Editing a nanobody against a TfoX N-terminal domain-containing protein

The starting design is a 115-residue nanobody set against a mostly helical face of its target, a TfoX N-terminal domain-containing protein from Bacteroidota. The structures and binding effects described here, however plausible, are computed rather than measured.

Target sequence: MAINQSQLDFIIDQLDGIGEFTHKRMFGGVGFFKDGIMFALLGNGIFNLRVDETNQEDFSAYGMKRFLATEEKKGLPYYEVPVDILEDKDQLTEWALKAFEVAVINKKK

Starting binder: QVQLQESGGGLVQPGGSLRLSCAASGSAVSDLVTGWYRQPPGKQREWVATITRKGRIKYADSVKGRFAISRDNAKNTVYLQMNDLKPEDTAVYYCNAILRFKHSWGQGTQVTVSS

Folding the sequences together gives this model.
């Protein structure tokens, strides 16, 4: 599917509080990078943040699902951001910076 | 410190109804993201329903149309109305609340759906 530019612009604006980051169009979506490390993705029209065992239950408690998960596959280590969080710049900043920390810690070595 | 106490579990026949209550203390429920999880026998705990601070509600697919979550700010209580209960709904039901990334859990209430 084509990227919805209005959605992308909204997400970029909502992430204003995390400081400098870049984004790159990728097959099927958009990747978001801070200090060269991917911490978020927009895929299938859904904005997702990087997770591991330290933050994924924050998302699950909102009923959010792991990106590309099926009954047979675990999916990628990214979870849909709840709309209540996405609409609140201050909370989104906190969630996104935590996701960046998770991404840094889990960077492949 | 948020504290949660569930009540209202019990034994019910298939097709029956129960209403679970989760009384909160230490914080107003309007400041919390609250919800319900359940742990069926021999299985991992699974998410059931959530009501956000703004009142947005979401359900697991397995309970949509049968369960209804609600919140009474005056009583500082969250409810789960469970209708058309099935044997598969048998589980310990846990109330969950989130305040600024901190999760609080009740001790659980047993729901058993059996003839």
């Amino acid at each position: 599917m084509a990227i919805n530019q209005s959605q992308l612009d909204f997400i970029i604006d909502q992430l204003d509080g995390i400081g400098e980051f870049t984004h790159k169009r990728m097959f099927g979506g958009v990747g978001f990078f801070k200090d060269g490390i991917m911490f978020a993705l927009l895929g299938n029209g859904i904005f997702n943040l990087r997770v591991d065992e330290t933050n994924q239950e924050d998302f699950s408690a909102y009923g959010m699902k792991r990106f590309l998960a099926t009954e047979e596959k675990k999916g990628l280590p990214y979870y849909e951001v709840p709309v209540d969080i996405l609409e609140d710049k201050d909370q989104l900043t906190e969630w996104a910076l935590k996701a960046f920390e998770v991404a840094v810690i889990n960077k492949k070595k | 410190q948020v504290q949660l106490q569930e009540s209202g579990g019990g034994l019910v026949q298939p097709g029956g109804s129960l209403r679970l209550s989760c009384a909160a203390s230490g914080s107003a429920v309007s400041d919390l993201v609250t919800g319900w999880y359940r742990q069926p026998p021999g299985k991992q705990r699974e998410w059931v329903a959530t009501i956000t601070r703004k009142g947005r509600i979401k359900y697991a697919d397995s309970v949509k149309g049968r369960f209804a979550i609600s919140r009474d700010n005056a009583k500082n209580t969250v409810y789960l109305q469970m209708n058309d209960l099935k044997p598969e709904d048998t589980a310990v039901y846990y109330c969950n609340a989130i305040l600024r990334f901190k999760h609080s859990w009740g001790q659980g209430t047993q729901v058993t759906v059996s003839s």

Numbering runs sequentially along each chain, not by an antibody scheme, and residues are the binder's unless marked as the target's. CDR2 lies across target Ala61 to Met64 and reaches the acidic target residues Asp84 and Glu87. CDR3 spans from target Glu57 and Asp58 to target Glu94 and Trp95, with CDR1 and the framework adding support. Each variant is made from, and compared with, the best design so far, called the parent.

Is binding weaker or stronger with Ile57Leu + Ile98Leu? Ile57 in CDR2 has no lasting contact with the target, while Ile98 in CDR3 rests against target Ala61.

Prediction: Stronger, and both edits pass into the parent. Leu57 still makes no lasting contact, but Leu98 touches target Asp58 and Tyr62 as well as Ala61. Moving the side chain's branch point outward may improve the fit, although neither edit is tested alone.

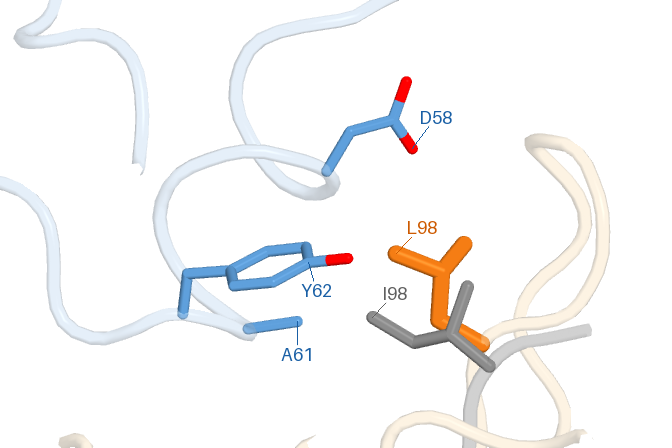
Ile98Leu, with the old side chain in gray, the new one in orange, and target Asp58, Ala61 and Tyr62 in blue. Here and below, any dashes link polar atoms that lie close in one sampled model; only those that persist from model to model count as bonds in the text.

Does Arg53Asn + His103Tyr damage binding? Arg53 in CDR2 grazes target Gln91. His103 in CDR3 lies against target Glu57 and hydrogen-bonds to the side chain and backbone of target Asp58.

Prediction: It does; binding suffers. The binder adopts a different pose, with Tyr103 against target Asn4 and Gln7 and Asn53 just reaching target Phe10. Losing the histidine's hydrogen bonds may release the original arrangement, but either edit could be responsible.

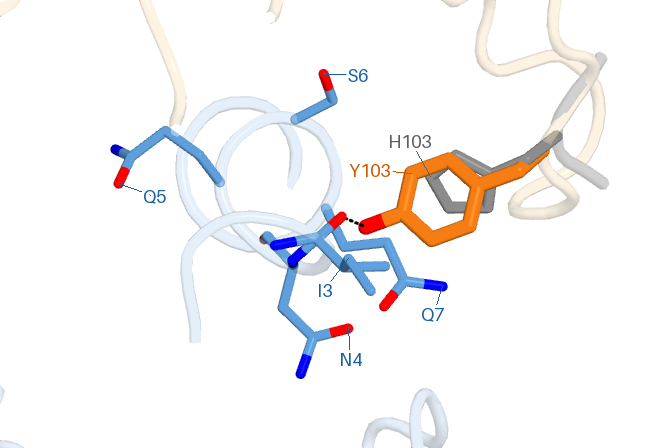
His103Tyr near target Asn4 and Gln7, with the old binder laid onto the variant's pose.

Plainly put, does Thr52Met help or harm binding? Thr52 in CDR2 touches target Tyr62 and hydrogen-bonds to target Asp84.

Prediction: It harms. Methionine keeps the tyrosine contact but loses the hydrogen bond. A long, nonpolar side chain probably suits this partly polar spot less well than a short one.

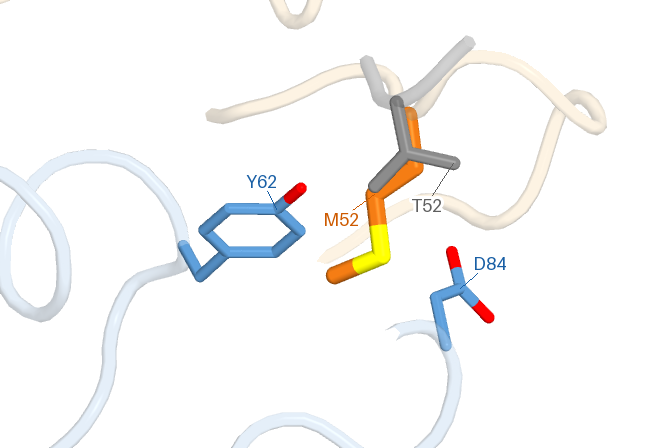
Thr52Met beside target Tyr62 and Asp84.

Does Lys58Phe make binding weaker or stronger? Lys58 in CDR2 lies along the target loop at Gly63 and Met64.

Prediction: Much weaker. The binder cannot be placed reliably, so there are no new contacts to read. A rigid ring may follow this loop less easily than a flexible lysine.

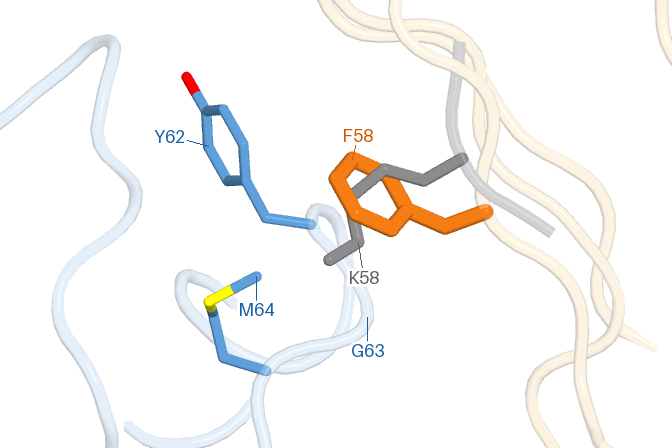
Lys58Phe with target Tyr62, Gly63 and Met64.

Is Arg56Gln damaging to binding? Arg56 in CDR2 leans on target Val83 and forms a salt bridge with target Asp84.

Prediction: It is; binding suffers badly, and no dependable pose emerges. Glutamine is polar but shorter and uncharged, which suggests that arginine's reach and charged tip matter beside this acidic helix.

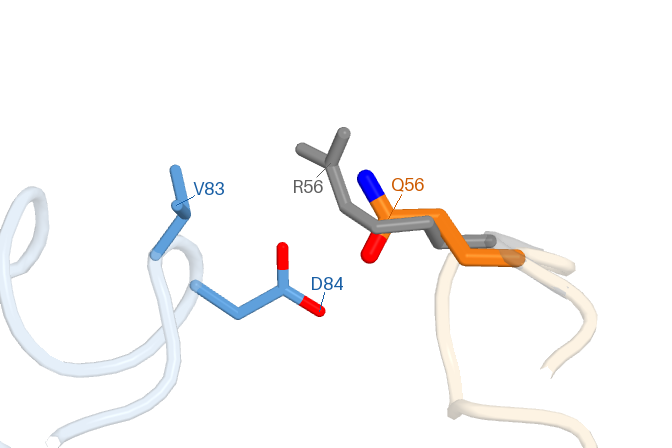
Arg56Gln beside target Val83 and Asp84.

Does Thr50Tyr + Phe101Tyr help or harm? Thr50 in CDR2 hydrogen-bonds to the backbone of target Ala61, and Phe101 in CDR3 sits against target Glu94 and Trp95.

Prediction: It harms greatly, leaving the binder's placement uncertain. Tyrosine may be too bulky at position 50, or its hydroxyl may fit poorly at 101. The paired edits cannot separate these possibilities.

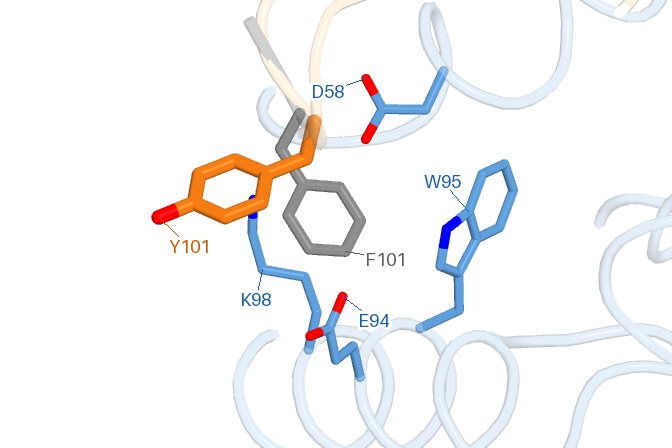
Phe101Tyr near target Asp58, Glu94, Trp95 and Lys98, with the variant laid onto the parent's pose.

Weaker or stronger: the binder with Thr50Ser + Arg56Thr? In the parent, Thr50 bonds to the backbone of target Ala61, and Arg56 engages target Val83 and Asp84.

Prediction: Weaker. Ser50 preserves the backbone bond, but Thr56 only skims target Asp84. Lys58 leaves target Gly63 and Met64, while Tyr37 gains a hydrogen bond to target Glu57. Losing the arginine is a likely cause, given Arg56Gln, though the serine may contribute.

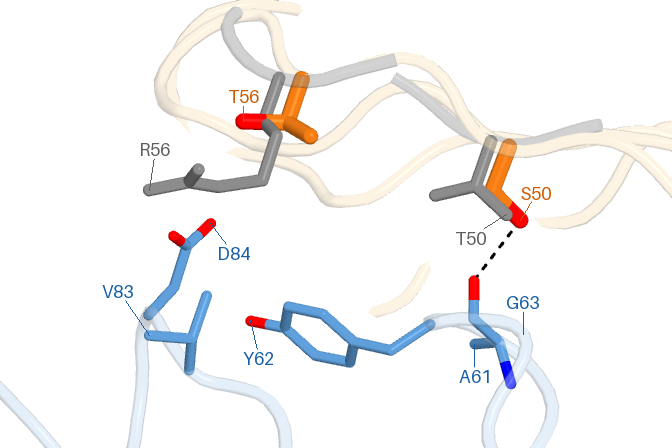
Thr50Ser + Arg56Thr with target Ala61, Tyr62, Gly63, Val83 and Asp84.

Does Asn96Ile + Phe101Pro damage binding? Both sites are in CDR3, where Asn96 brushes target Ala61 and Phe101 meets target Glu94 and Trp95.

Prediction: It does, severely. Neither new residue keeps hold of the target. Framework Tyr37 and Trp47 gain contacts with target Ala61, while Arg56 leaves target Val83 and Lys58 leaves the target loop. Proline removes a broad packing surface and restricts the backbone, which could reshape CDR3, but its effect is not isolated.

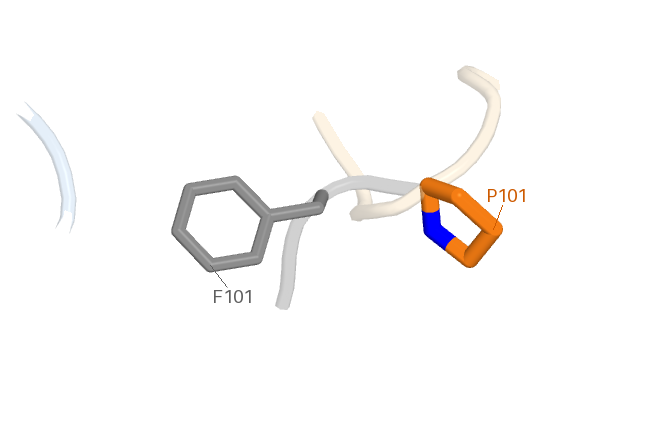
Phe101Pro, with the old binder laid onto the variant's pose and no target residue near enough to draw.

Is Leu98Asp a help or a harm? Leu98 nestles against target Asp58, Ala61 and Tyr62.

Prediction: A large harm, with no trustworthy pose. The edit puts a negative charge on a largely nonpolar patch next to target Asp58. Lost packing, charge repulsion and the cost of stripping water from a carboxylate could all contribute.

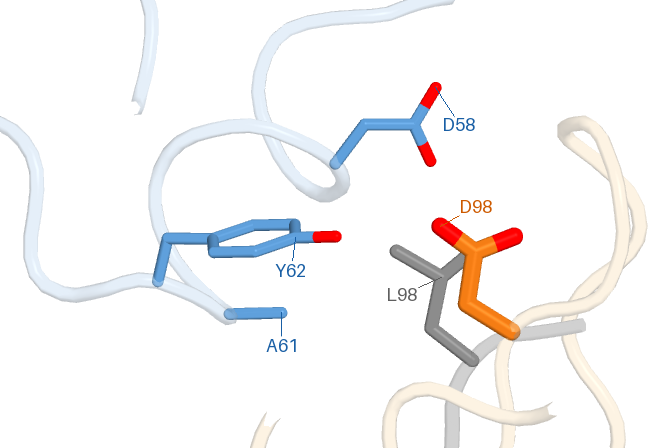
Leu98Asp among target Asp58, Ala61 and Tyr62.

Is binding weaker or stronger with Arg56Lys + Phe101Trp? Arg56 contacts target Val83 and Asp84, and Phe101 contacts target Glu94 and Trp95.

Prediction: Much weaker, and the complex cannot be modelled with confidence. Both edits keep the chemical class but change the shape. Lysine lacks arginine's broad hydrogen-bonding tip, and tryptophan may be too large for its site; either could explain the loss.

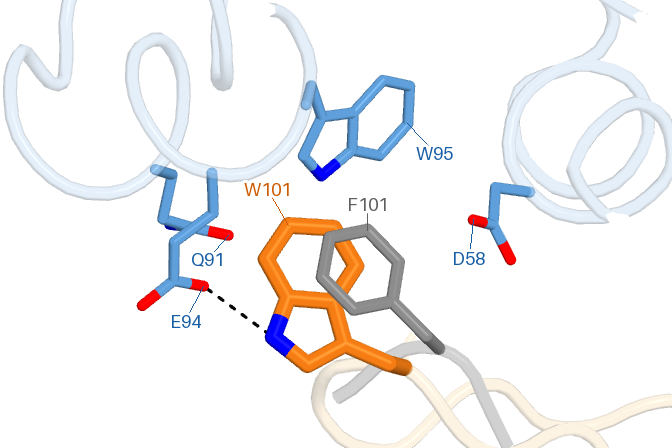
Phe101Trp with target Asp58, Gln91, Glu94 and Trp95.

Does Thr52Ser damage binding? It removes a methyl group from the threonine that touches target Tyr62 and bonds to target Asp84.

Prediction: It doesn't; binding is about the same, and the parent stays. Ser52 keeps the hydrogen bond but gives up the tyrosine contact, and Tyr37 gains a bond to target Glu57. The methyl group appears dispensable.

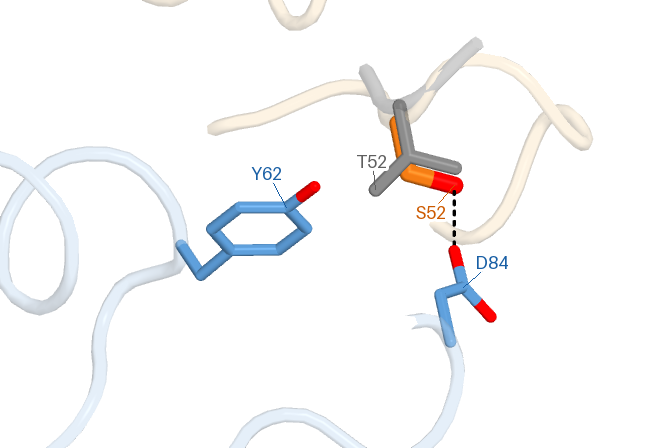
Thr52Ser beside target Tyr62 and Asp84.

Does Thr52Asp help or harm? The same threonine, between target Tyr62 and Asp84, now becomes an acid.

Prediction: It helps, and Asp52 joins the parent. It touches both target residues, bringing two negative charges close together, so its own contacts do not readily explain the gain. The benefit may come from rearrangement nearby: Trp47 and Thr50 settle against target Tyr62, Tyr37 bonds to target Glu57, and Arg56 trades target Val83 and Asp84 for target Glu87.

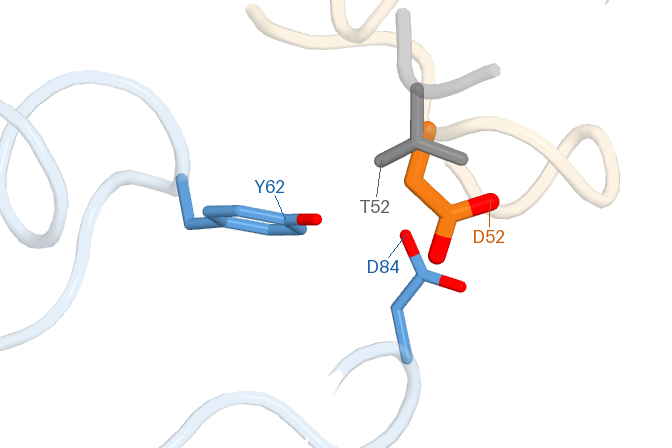
Thr52Asp beside target Tyr62 and Asp84.

Weaker or stronger: the binder with Asp52Thr + Arg56Tyr? Asp52 sits against target Tyr62 and Asp84, and Arg56 forms a salt bridge with target Glu87.

Prediction: Much weaker. Thr52 recovers its bond to target Asp84, and Tyr56 lies on target Val83 and Asp84 but cannot make a salt bridge. Arg53 loses its hold on target Asp84, and target Tyr62 exchanges contact with binder Trp47 for binder Leu98. Undoing a favorable edit and removing the arginine probably both cost something.

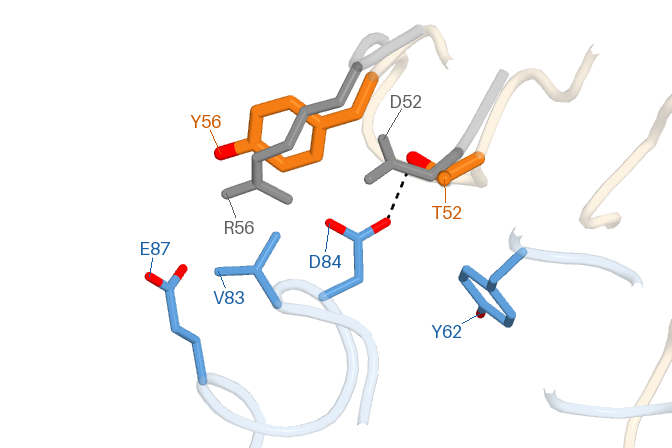
Asp52Thr + Arg56Tyr with target Tyr62, Val83, Asp84 and Glu87.

Does Phe101Met damage binding? The phenylalanine ring rests on target Glu94 and Trp95.

Prediction: It doesn't; binding improves, and Met101 is carried forward. It keeps both contacts and adds target Asp58 and Lys98, suggesting that a flexible, nonpolar chain fits between these helices better than a ring. Elsewhere, Arg56 regains target Val83 and Leu98 regains target Tyr62, while Asp52 and Arg53 each lose some packing.

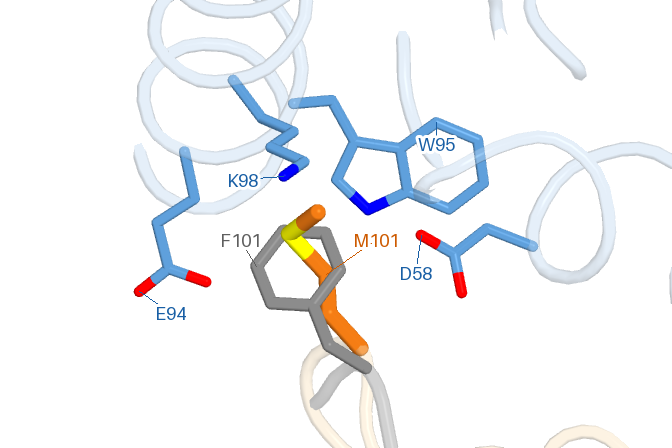
Phe101Met among target Asp58, Glu94, Trp95 and Lys98.

Plainly put, does Arg53Ala help or harm? In this parent, Arg53 forms salt bridges with target Asp84 and Asp88 and hydrogen-bonds to the backbone of the former.

Prediction: It harms greatly. Alanine makes no lasting contact. Lys54 and Arg56 pair with target Asp84 instead, while Trp47 and Thr50 come away from target Tyr62. Arg53 seems to anchor CDR2 in a way that its charged neighbors cannot replace.

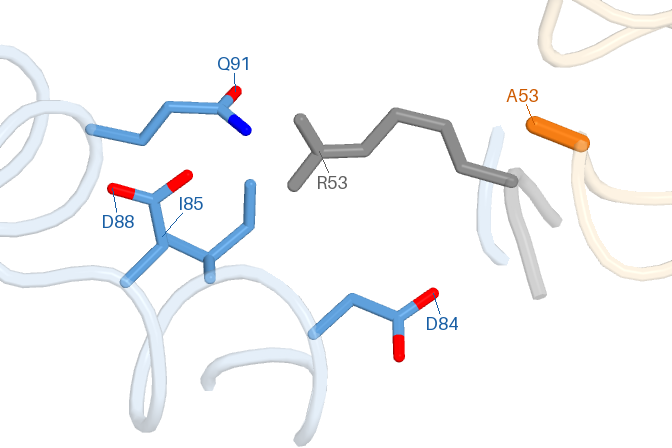
Arg53Ala with target Asp84, Ile85, Asp88 and Gln91.

Is binding weaker or stronger when Lys58Phe is made in the present parent? Here Lys58 touches only target Met64.

Prediction: Weaker. The ring makes only glancing contact with target Tyr62 and Met64. Thr50 gains packing against target Ala61, but Leu98 loses target Tyr62. Two parents now suggest that this loop suits lysine better than phenylalanine.

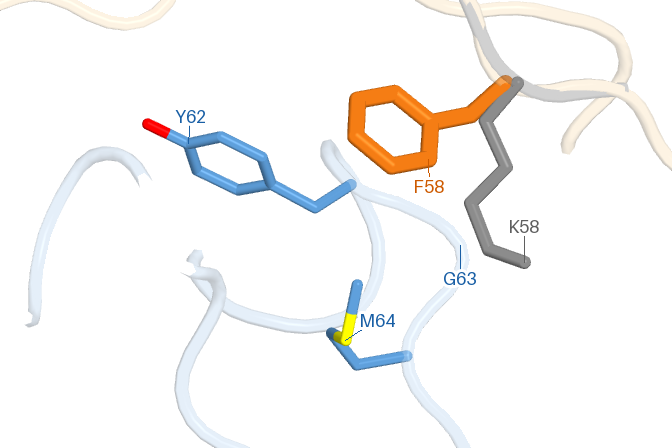
Lys58Phe beside target Tyr62, Gly63 and Met64.

Does Arg53His damage binding? It replaces the arginine that bridges target Asp84 and Asp88.

Prediction: It does; binding suffers badly. His53 touches target Asp84 but makes neither salt bridge. Lys54 and Arg56 again pair with that aspartate, and Trp47 and Thr50 again lose target Tyr62. Histidine is shorter and mostly neutral, so, like alanine, it probably cannot hold both acids.

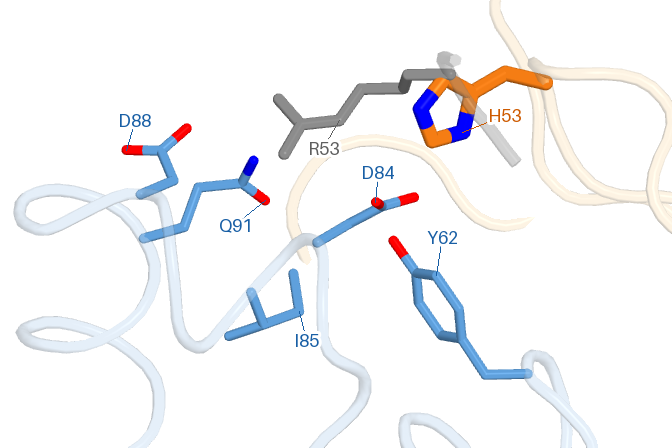
Arg53His with target Tyr62, Asp84, Ile85, Asp88 and Gln91.

The best design overall carries Thr52Asp + Ile57Leu + Ile98Leu + Phe101Met. It is predicted to bind far better than the starting design, and its interface is modelled with confidence.

Final binder: QVQLQESGGGLVQPGGSLRLSCAASGSAVSDLVTGWYRQPPGKQREWVATIDRKGRLKYADSVKGRFAISRDNAKNTVYLQMNDLKPEDTAVYYCNALLRMKHSWGQGTQVTVSS

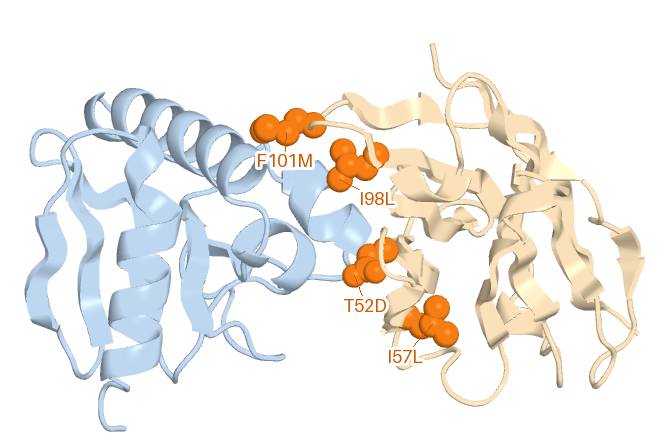
The whole final complex, with the target in pale blue, the binder in pale orange and the side chains that differ from the start as orange spheres.

Against this target, the predictions favor positive side chains facing its acidic Asp84, Glu87 and Asp88, above all arginine at binder positions 53 and 56, accompanied by Lys54. Position 52 does best with a short, polar residue, and aspartate leads despite the like charge nearby. Target Tyr62 is a center of packing for binder Val33, Trp47, Thr50 and a nonpolar Leu98. Methionine is the preferred residue tried at 101, against target Glu94 and Trp95, and Lys58 suits the loop at target Met64. Tyr37 and Thr50 keep their bonds to the backbone of target Ala61, Arg100 pairs with target Glu94, and His103 bonds to target Asp58, though none of these four is tested alone.

The predictions argue against replacing Arg53 or Arg56, and against aspartate at 98, methionine at 52 or phenylalanine at 58. Larger rings or proline at 101, and tyrosine at 50 or 103, also look unfavorable, with less certainty because each comes paired with another edit.